# Mutating a minibinder against Cas2

The target is the CRISPR-associated endoribonuclease Cas2 from Alphaproteobacteria.

Target sequence: MRHLSGYRIVWLMVLFDLPVMTPEERRAANGFRNYLLDEGFQMAQFSVYLRCTPSKEAASAYVRRIESAVPSDGKVDILQFTDRQYENIICFREGARCRTTKTSATAPFLTGFVSVSAKKMAQKAFP

Starting binder: SNILGMIIGDIILVKFEKGVMIIYDVKEGGLYVRISRKNLSDEIKRKIDDIARKAKEEAKKVSDDKEKVVKIFIRAAREIEKLIQ

The predicted pose of the binder on its target:
Amino acid sequence: MRHLSGYRIVWLMVLFDLPVMTPEERRAANGFRNYLLDEGFQMAQFSVYLRCTPSKEAASAYVRRIESAVPSDGKVDILQFTDRQYENIICFREGARCRTTKTSATAPFLTGFVSVSAKKMAQKAFP
Amino acid sequence: SNILGMIIGDIILVKFEKGVMIIYDVKEGGLYVRISRKNLSDEIKRKIDDIARKAKEEAKKVSDDKEKVVKIFIRAAREIEKLIQ
């Protein structure tokens, strides 16, 4: 029987598309970005934010708070992955390979993908 | 840079800053494409579906080389972006 993990790192990657056609929409989009920063997320790229969490339970709490913070008509997807998956991310920018990760401490095999939309159905990409 | 491509375990993520995102599971073969542009014509939607389908077929043939898979979807995302610009 597997013991409940108290220290298994779960990474959250938040990917969003927010409307920015009006001043109010731009303000809401900036507010959501600031919300993620205040919650300890770091920008990996425009509209892509990352944070590690100490457990699945902590990750779920972040997901619930983010769901409540999504602006109207915004679309948000959240990927969850292990510290090993984070360590082994291979990144490409403008077609050139780059690396955005640091060495991971552990890596249980955990794969997962959660799509979250406060206002519209988000599709989970991976069954 | 306008396009982020990433390999995260068996997950291939490609995100174009302005409204194209592709997520592909190399192991399970699931493909998710999100287009955030409004009011796409039926013709454009059909072209997007065709690009996605062809990219998935190509990716299946090289599924053991995730770097090739991510490049296939980077190309697909660029094609889609040109249709919706």

Every structure and binding outcome described here is a computed prediction, not a measurement.

## Round 1

What happens to binding if V70A is introduced?

Predicted binding increases greatly, and this variant becomes the current lead. Position 70, in the binder's second helix, rests against target Phe92 as either valine or alanine. The smaller side chain may let the helix settle more comfortably against the ring.

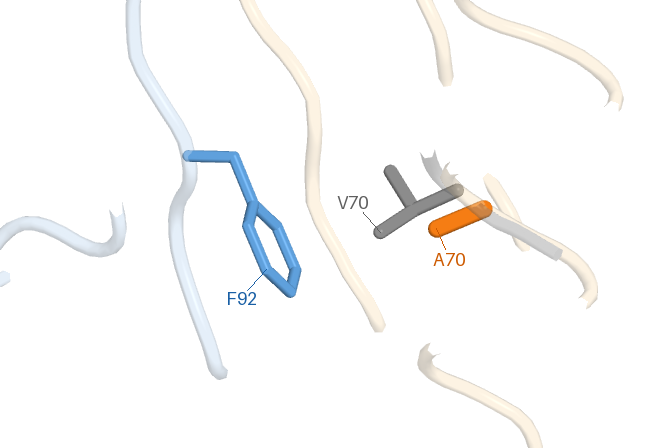
V70A beside target Phe92, with the old side chain gray, the new one orange and the target blue. In every panel, a dashed line is a polar contact in that particular model; the discussion ignores those that don't recur across predictions.

## Round 2

How does I35D+K56V fare against the current lead?

It is predicted to fare far worse. Binder Ile35, in the fourth strand, makes a backbone hydrogen bond to target Lys75 that disappears with aspartate. Position 56, in the first helix, has no steady target contact either way. Replacing a hydrophobic side chain with a charge may unsettle the strand, but neither mutation is tested alone.

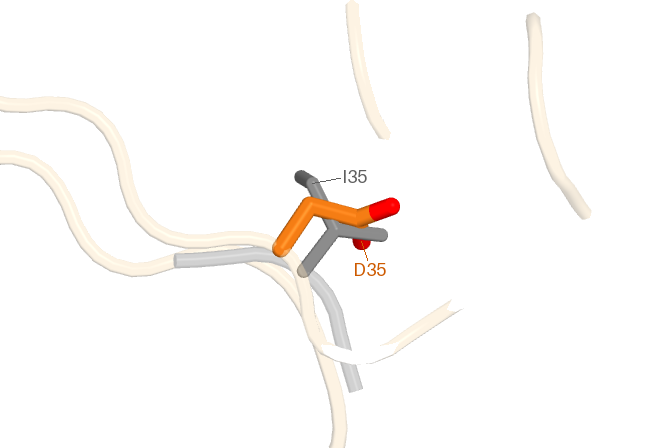
I35D, with no target residue near enough to be drawn.

## Round 3

Is M21L good or bad for binding?

Bad, according to the prediction. Met21, in the binder's third strand, lies against target Leu15 and Asp77, whereas leucine meets only Asp77. The shorter, branched side chain apparently misses its hydrophobic partner in this setting, and new contacts elsewhere do not compensate.

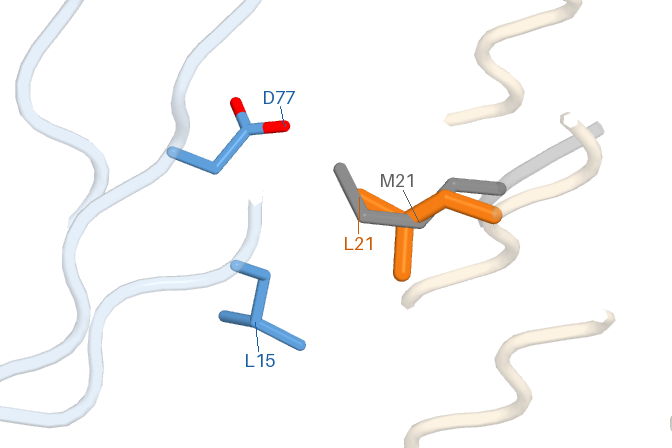
M21L with target Leu15 and Asp77.

## Round 4

Is G30S expected to improve, impair or maintain binding?

It is expected to impair it. Neither glycine nor serine at this spot in the binder's fourth strand touches the target steadily. Binder Lys15 even gains contact with target Val48, so the contacts do not explain the decline.

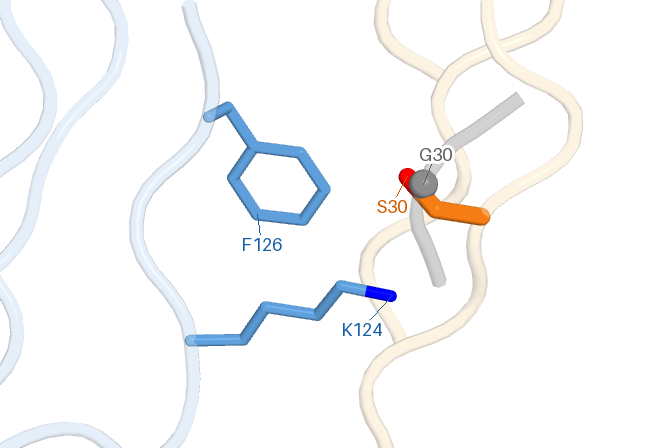
G30S with target Lys124 and Phe126.

## Round 5

Suppose V33I is introduced: what happens to binding?

Predicted binding decreases. Position 33, also in the binder's fourth strand, has no lasting target contact before or after, yet the binder shifts on the target. The extra bulk may act indirectly, through the binder's own packing.

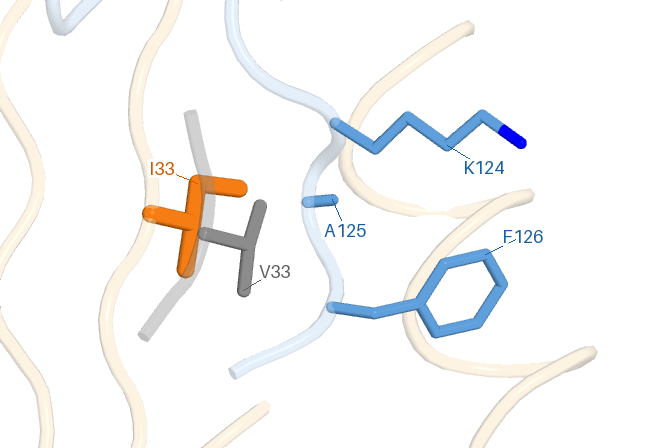
V33I with target Lys124, Ala125 and Phe126.

## Round 6

How does E17I compare with the current lead?

It fares far worse in the prediction. Glu17, in a binder loop, leans on target Phe46, and so does isoleucine. A hydrophobic residue might seem the better neighbour for an aromatic ring, and the contacts offer no clear reason for the drop.

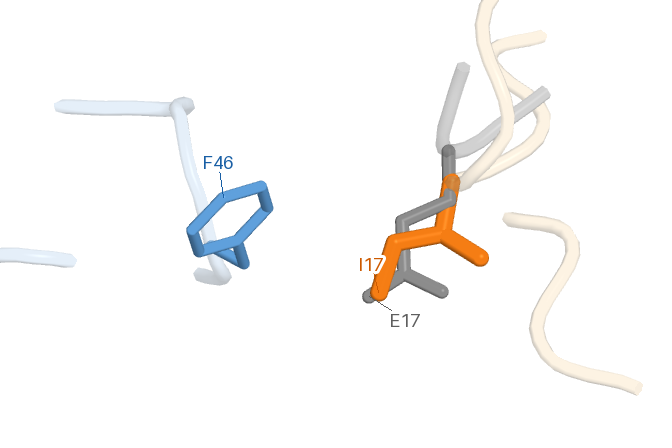
E17I beside target Phe46.

## Round 7

Good or bad for binding: R34N?

Very bad, as modelled. From the binder's fourth strand, Arg34 forms salt bridges with target Asp17 and Asp77, hydrogen-bonds to the backbone of target Leu15 and lies against target Lys75. Asparagine manages only a hydrogen bond to Asp77. It probably lacks both the reach and the positive charge that this acidic patch favors.

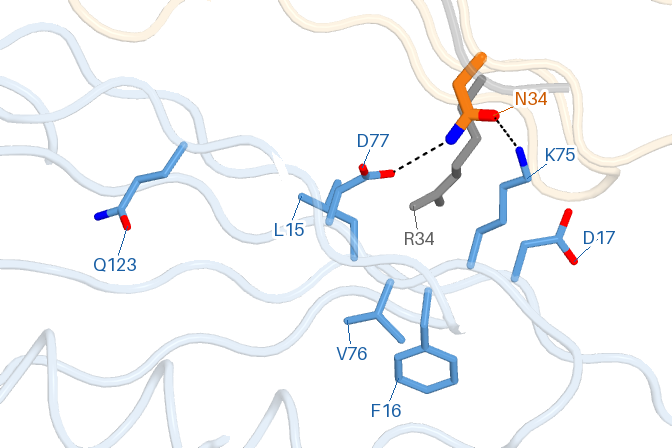
R34N among target residues including Leu15, Asp17, Lys75 and Asp77.

## Round 8

Would I35S improve, impair or maintain binding?

It is predicted to impair binding severely. Serine loses the backbone hydrogen bond from binder Ile35 to target Lys75 and only grazes target Asp17. The binder shifts, and its Ser36 loses a hydrogen bond to that aspartate. Since serine has the same backbone groups, isoleucine's side chain probably helps hold the strand in place, which would also fit round 2.

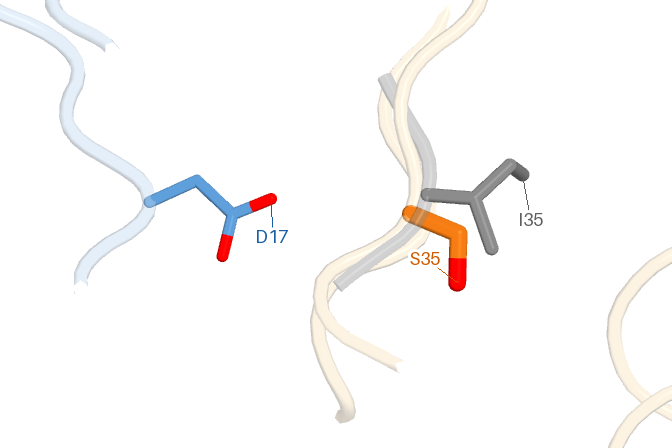
I35S near target Asp17, with the old binder laid onto the new pose.

## Round 9

What happens to binding with G29F+R34T?

Predicted binding falls sharply. With both mutations in its fourth strand, the binder cannot be placed reliably on the target. Binder Gly29 has no steady target contact, while Arg34 bridges target Asp17 and Asp77. Round 7 makes the loss of arginine a plausible cause, though the bulky phenylalanine may contribute.

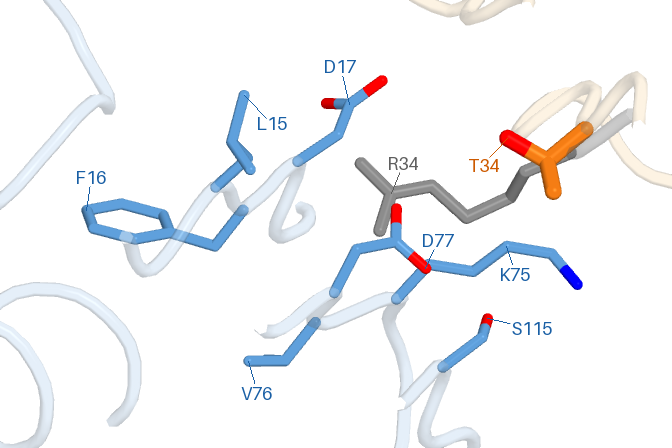
R34T with target residues including Leu15, Asp17, Lys75 and Asp77.

## Round 10

How does I11N+F16S+Y32K fare beside the current lead?

It is computed to fare worse. Binder Tyr32, in the fourth strand, rests against target Asp77 and hydrogen-bonds to it. Lysine forms a salt bridge there instead, and the binder shifts. Second-strand positions 11 and 16 make no steady target contact, but turning them polar may weaken the fold. The three effects cannot be separated.

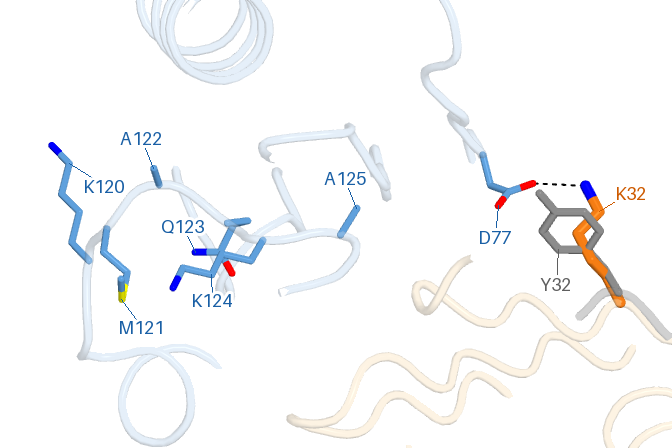
Y32K with target Asp77 and the stretch from Lys120 to Ala125.

## Round 11

Is M21S+V33I good or bad for binding?

Very bad, the prediction says. Serine gives up the contacts of binder Met21 with target Leu15 and Asp77, while position 33 still has no steady partner on the target. V33I alone does less harm, which suggests that position 21 needs a sizeable nonpolar side chain.

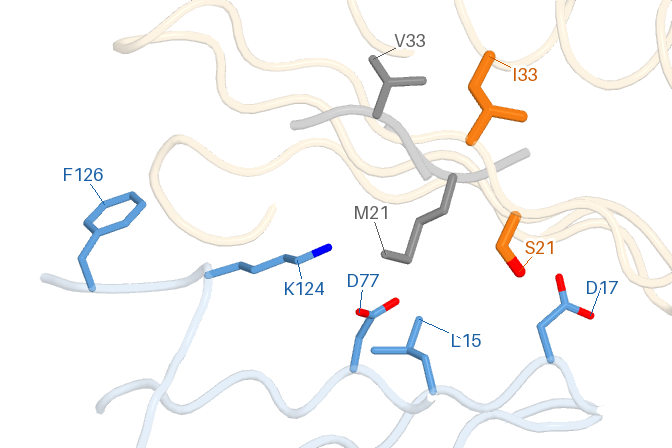
M21S+V33I with target Leu15, Asp17, Asp77, Lys124 and Phe126.

## Round 12

Should I11T be expected to improve, impair or maintain binding?

The expectation is impaired binding. Neither isoleucine nor the smaller, more polar threonine engages the target steadily from this site in the binder's second strand, so the contacts leave the result unexplained. The current lead still carries only V70A.

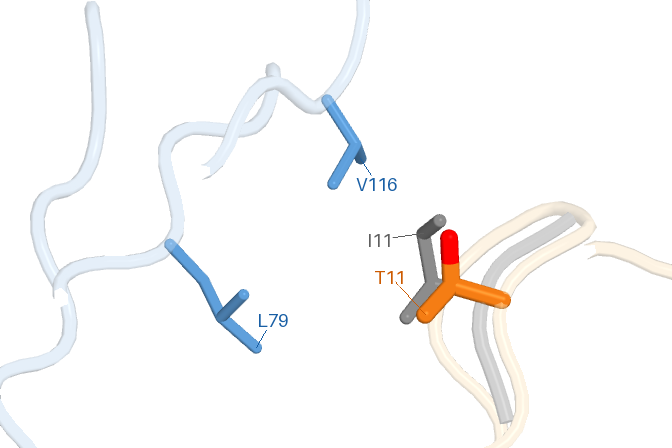
I11T with target Leu79 and Val116.

## Round 13

If L4D+A70V is introduced, what happens to binding?

Predicted binding increases, and both mutations carry forward. Leu4, in the binder's first strand, touches target Gln45. Aspartate instead pairs backbone to backbone with target Phe92, lies against Arg93 and hydrogen-bonds to the backbone of Glu94. Binder Asn2 and Ile3 take over the contact with Gln45.

Binder position 70 stays against Phe92. Because restoring valine undoes the favorable change of round 1, the rearranged first strand may explain the gain, though this round does not isolate it.

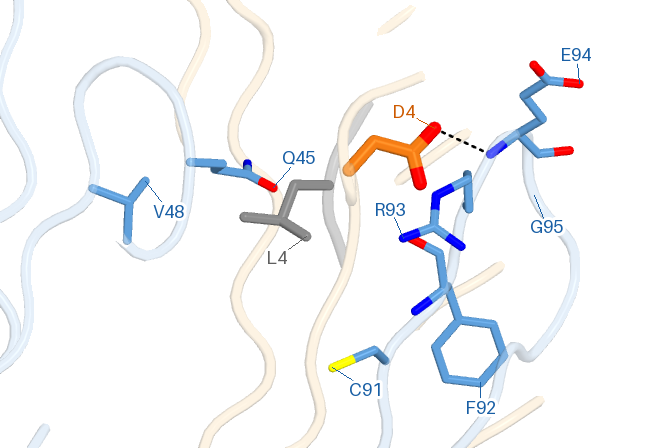
L4D with target residues including Gln45, Phe92, Arg93 and Glu94.

## Round 14

How does L13V+K18Y+G30S fare against the current lead?

It is predicted to fare better, and all three mutations are kept. In the binder's second strand, Leu13 sits against target Leu15, whereas valine only brushes target Leu15 and Leu79. Loop position 18 and strand position 30 make no steady target contact. Binder Tyr32 picks up target Lys120, and binder Glu17 leaves target Phe46. No single mutation can be credited, and G30S is unfavorable by itself in round 4.

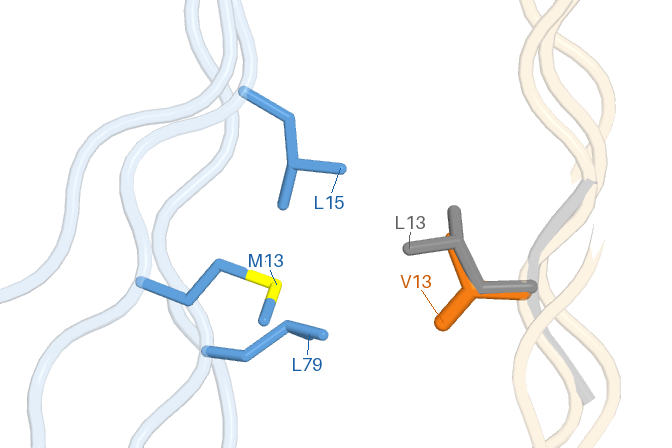
L13V with target Met13, Leu15 and Leu79.

## Round 15

Good or bad for binding: D4L?

Very bad, by prediction. Leucine returns to target Gln45, abandoning the aspartate's contacts with target Phe92, Arg93 and Glu94. The binder's first three residues also lose the contacts gained in round 13. This reversal isolates position 4 and suggests that aspartate helps extend the pairing of binder and target strands.

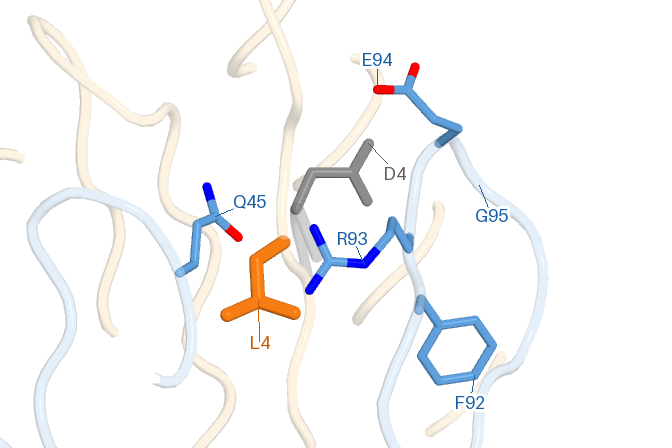
D4L with target Gln45 and Phe92 through Gly95.

## Round 16

Is G19R likely to improve, impair or maintain binding?

It is expected to impair binding greatly. Gly19, in the binder's third strand, just skims target Asp17, while arginine finds no steady partner. Binder Lys15 and Arg34 both lose their salt bridges to that aspartate. Another large, positive side chain may crowd or repel those already serving it.

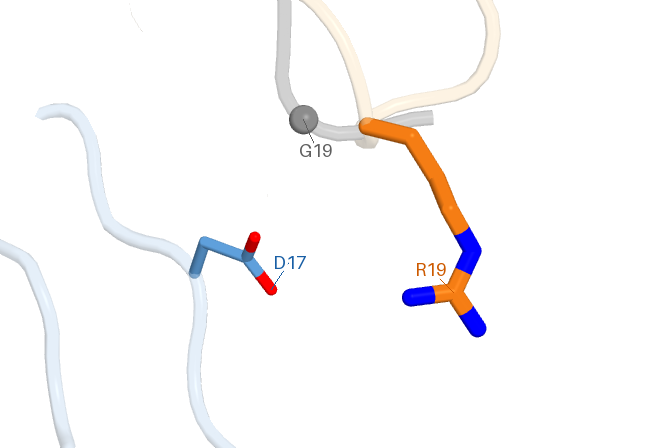
G19R near target Asp17.

## Round 17

What happens to binding when M21L is made in the current lead?

Predicted binding increases, and the mutation is kept. This time leucine preserves the contacts of binder Met21 with both target Leu15 and Asp77, whereas in round 3 it misses Leu15. The intervening mutations may have changed the local fit enough for the shorter side chain to reach. A mutation's value can depend on the sequence around it.

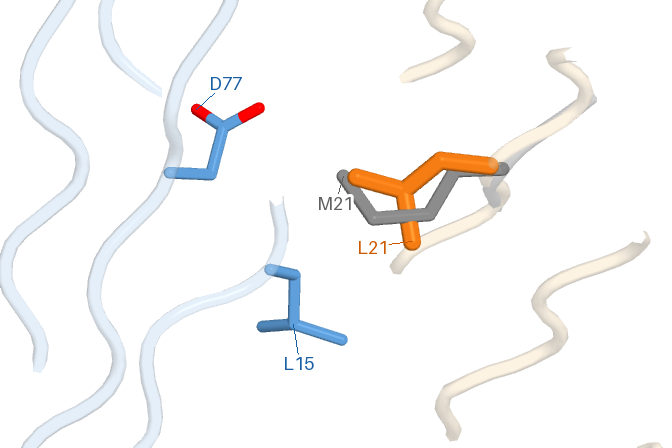
M21L beside target Leu15 and Asp77.

## Round 18

How does S36F+V70F compare with the current lead?

It is predicted to fare far worse, and no dependable arrangement of the complex emerges. In the current lead, loop residue Ser36 hydrogen-bonds to target Asp17, and Val70 meets target Phe92. Phenylalanine lacks serine's hydroxyl and adds bulk at both sites, so either mutation could be responsible.

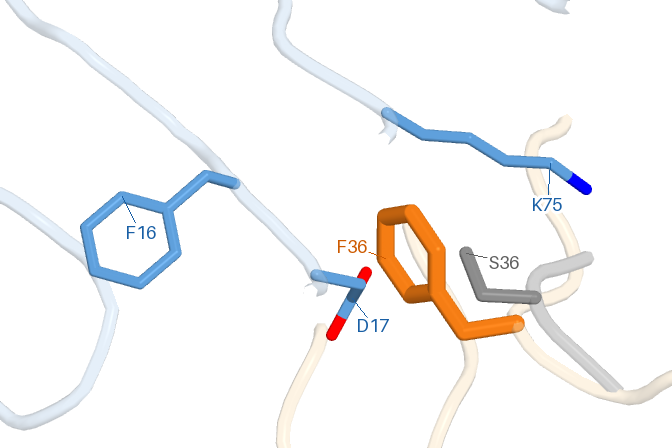
S36F with target Phe16, Asp17 and Lys75, the variant laid onto the earlier design's pose.

## Round 19

Is V70F alone good or bad for binding?

Very bad, as computed. The new ring still touches target Phe92, but binder Ile7, Leu21 and Ile74 lose their packing against target Ile90, Leu15 and Gly95, respectively. Some contacts form elsewhere without making up the difference. Too much bulk here probably pushes parts of the interface apart, in keeping with round 1.

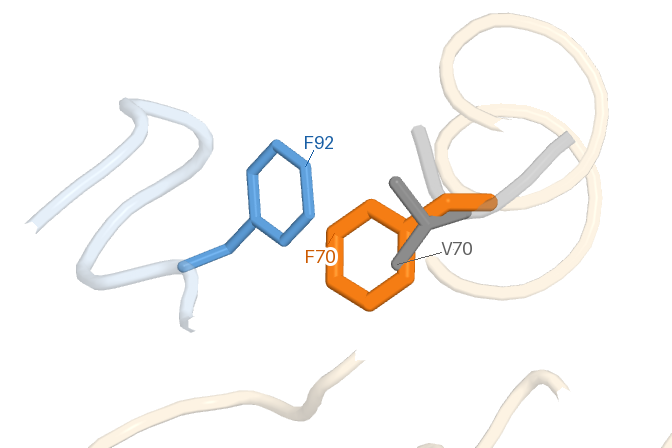
V70F beside target Phe92.

## Which design ranks highest?

The design from round 17 is the best overall, and is predicted to bind far better than the start. It carries L4D+L13V+K18Y+M21L+G30S, with position 70 back at its original valine.

Final binder: SNIDGMIIGDIIVVKFEYGVLIIYDVKEGSLYVRISRKNLSDEIKRKIDDIARKAKEEAKKVSDDKEKVVKIFIRAAREIEKLIQ

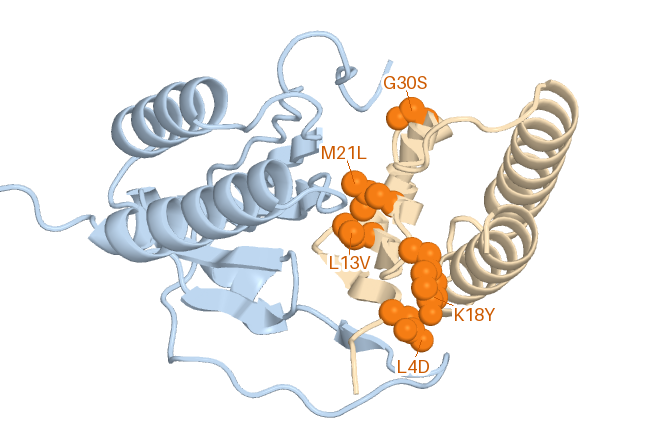
The final complex, with the target pale blue, the binder pale orange and side chains that differ from the start as orange spheres.

## What does this target want from a binder?

The predictions favor a first strand that pairs with the target backbone at Ile90 and Phe92, using binder Asp4, Gly5 and Ile7. Aspartate is strongly preferred to leucine at position 4. Alongside, binder Met6 and Ile8 cover hydrophobic target residues including Met13 and Ile89, although neither binder position is varied here.

At the acidic patch of target Asp17 and Asp77, the predictions favor a long, positive Arg34 on the binder, accompanied by Lys15 and the hydrogen-bonding Tyr32 and Ser36. Binder position 21 does best with a nonpolar side chain that reaches target Leu15, methionine or leucine depending on context. Binder position 70 should stay small against target Phe92: alanine beats valine in the starting design but is untested in the final one.

The predictions argue against an aromatic ring at binder position 70, arginine at 19, a short neutral residue at 34 and a polar one at 35. They also favor keeping binder Ile11, Glu17 and Val33, whose value is not evident from their target contacts alone.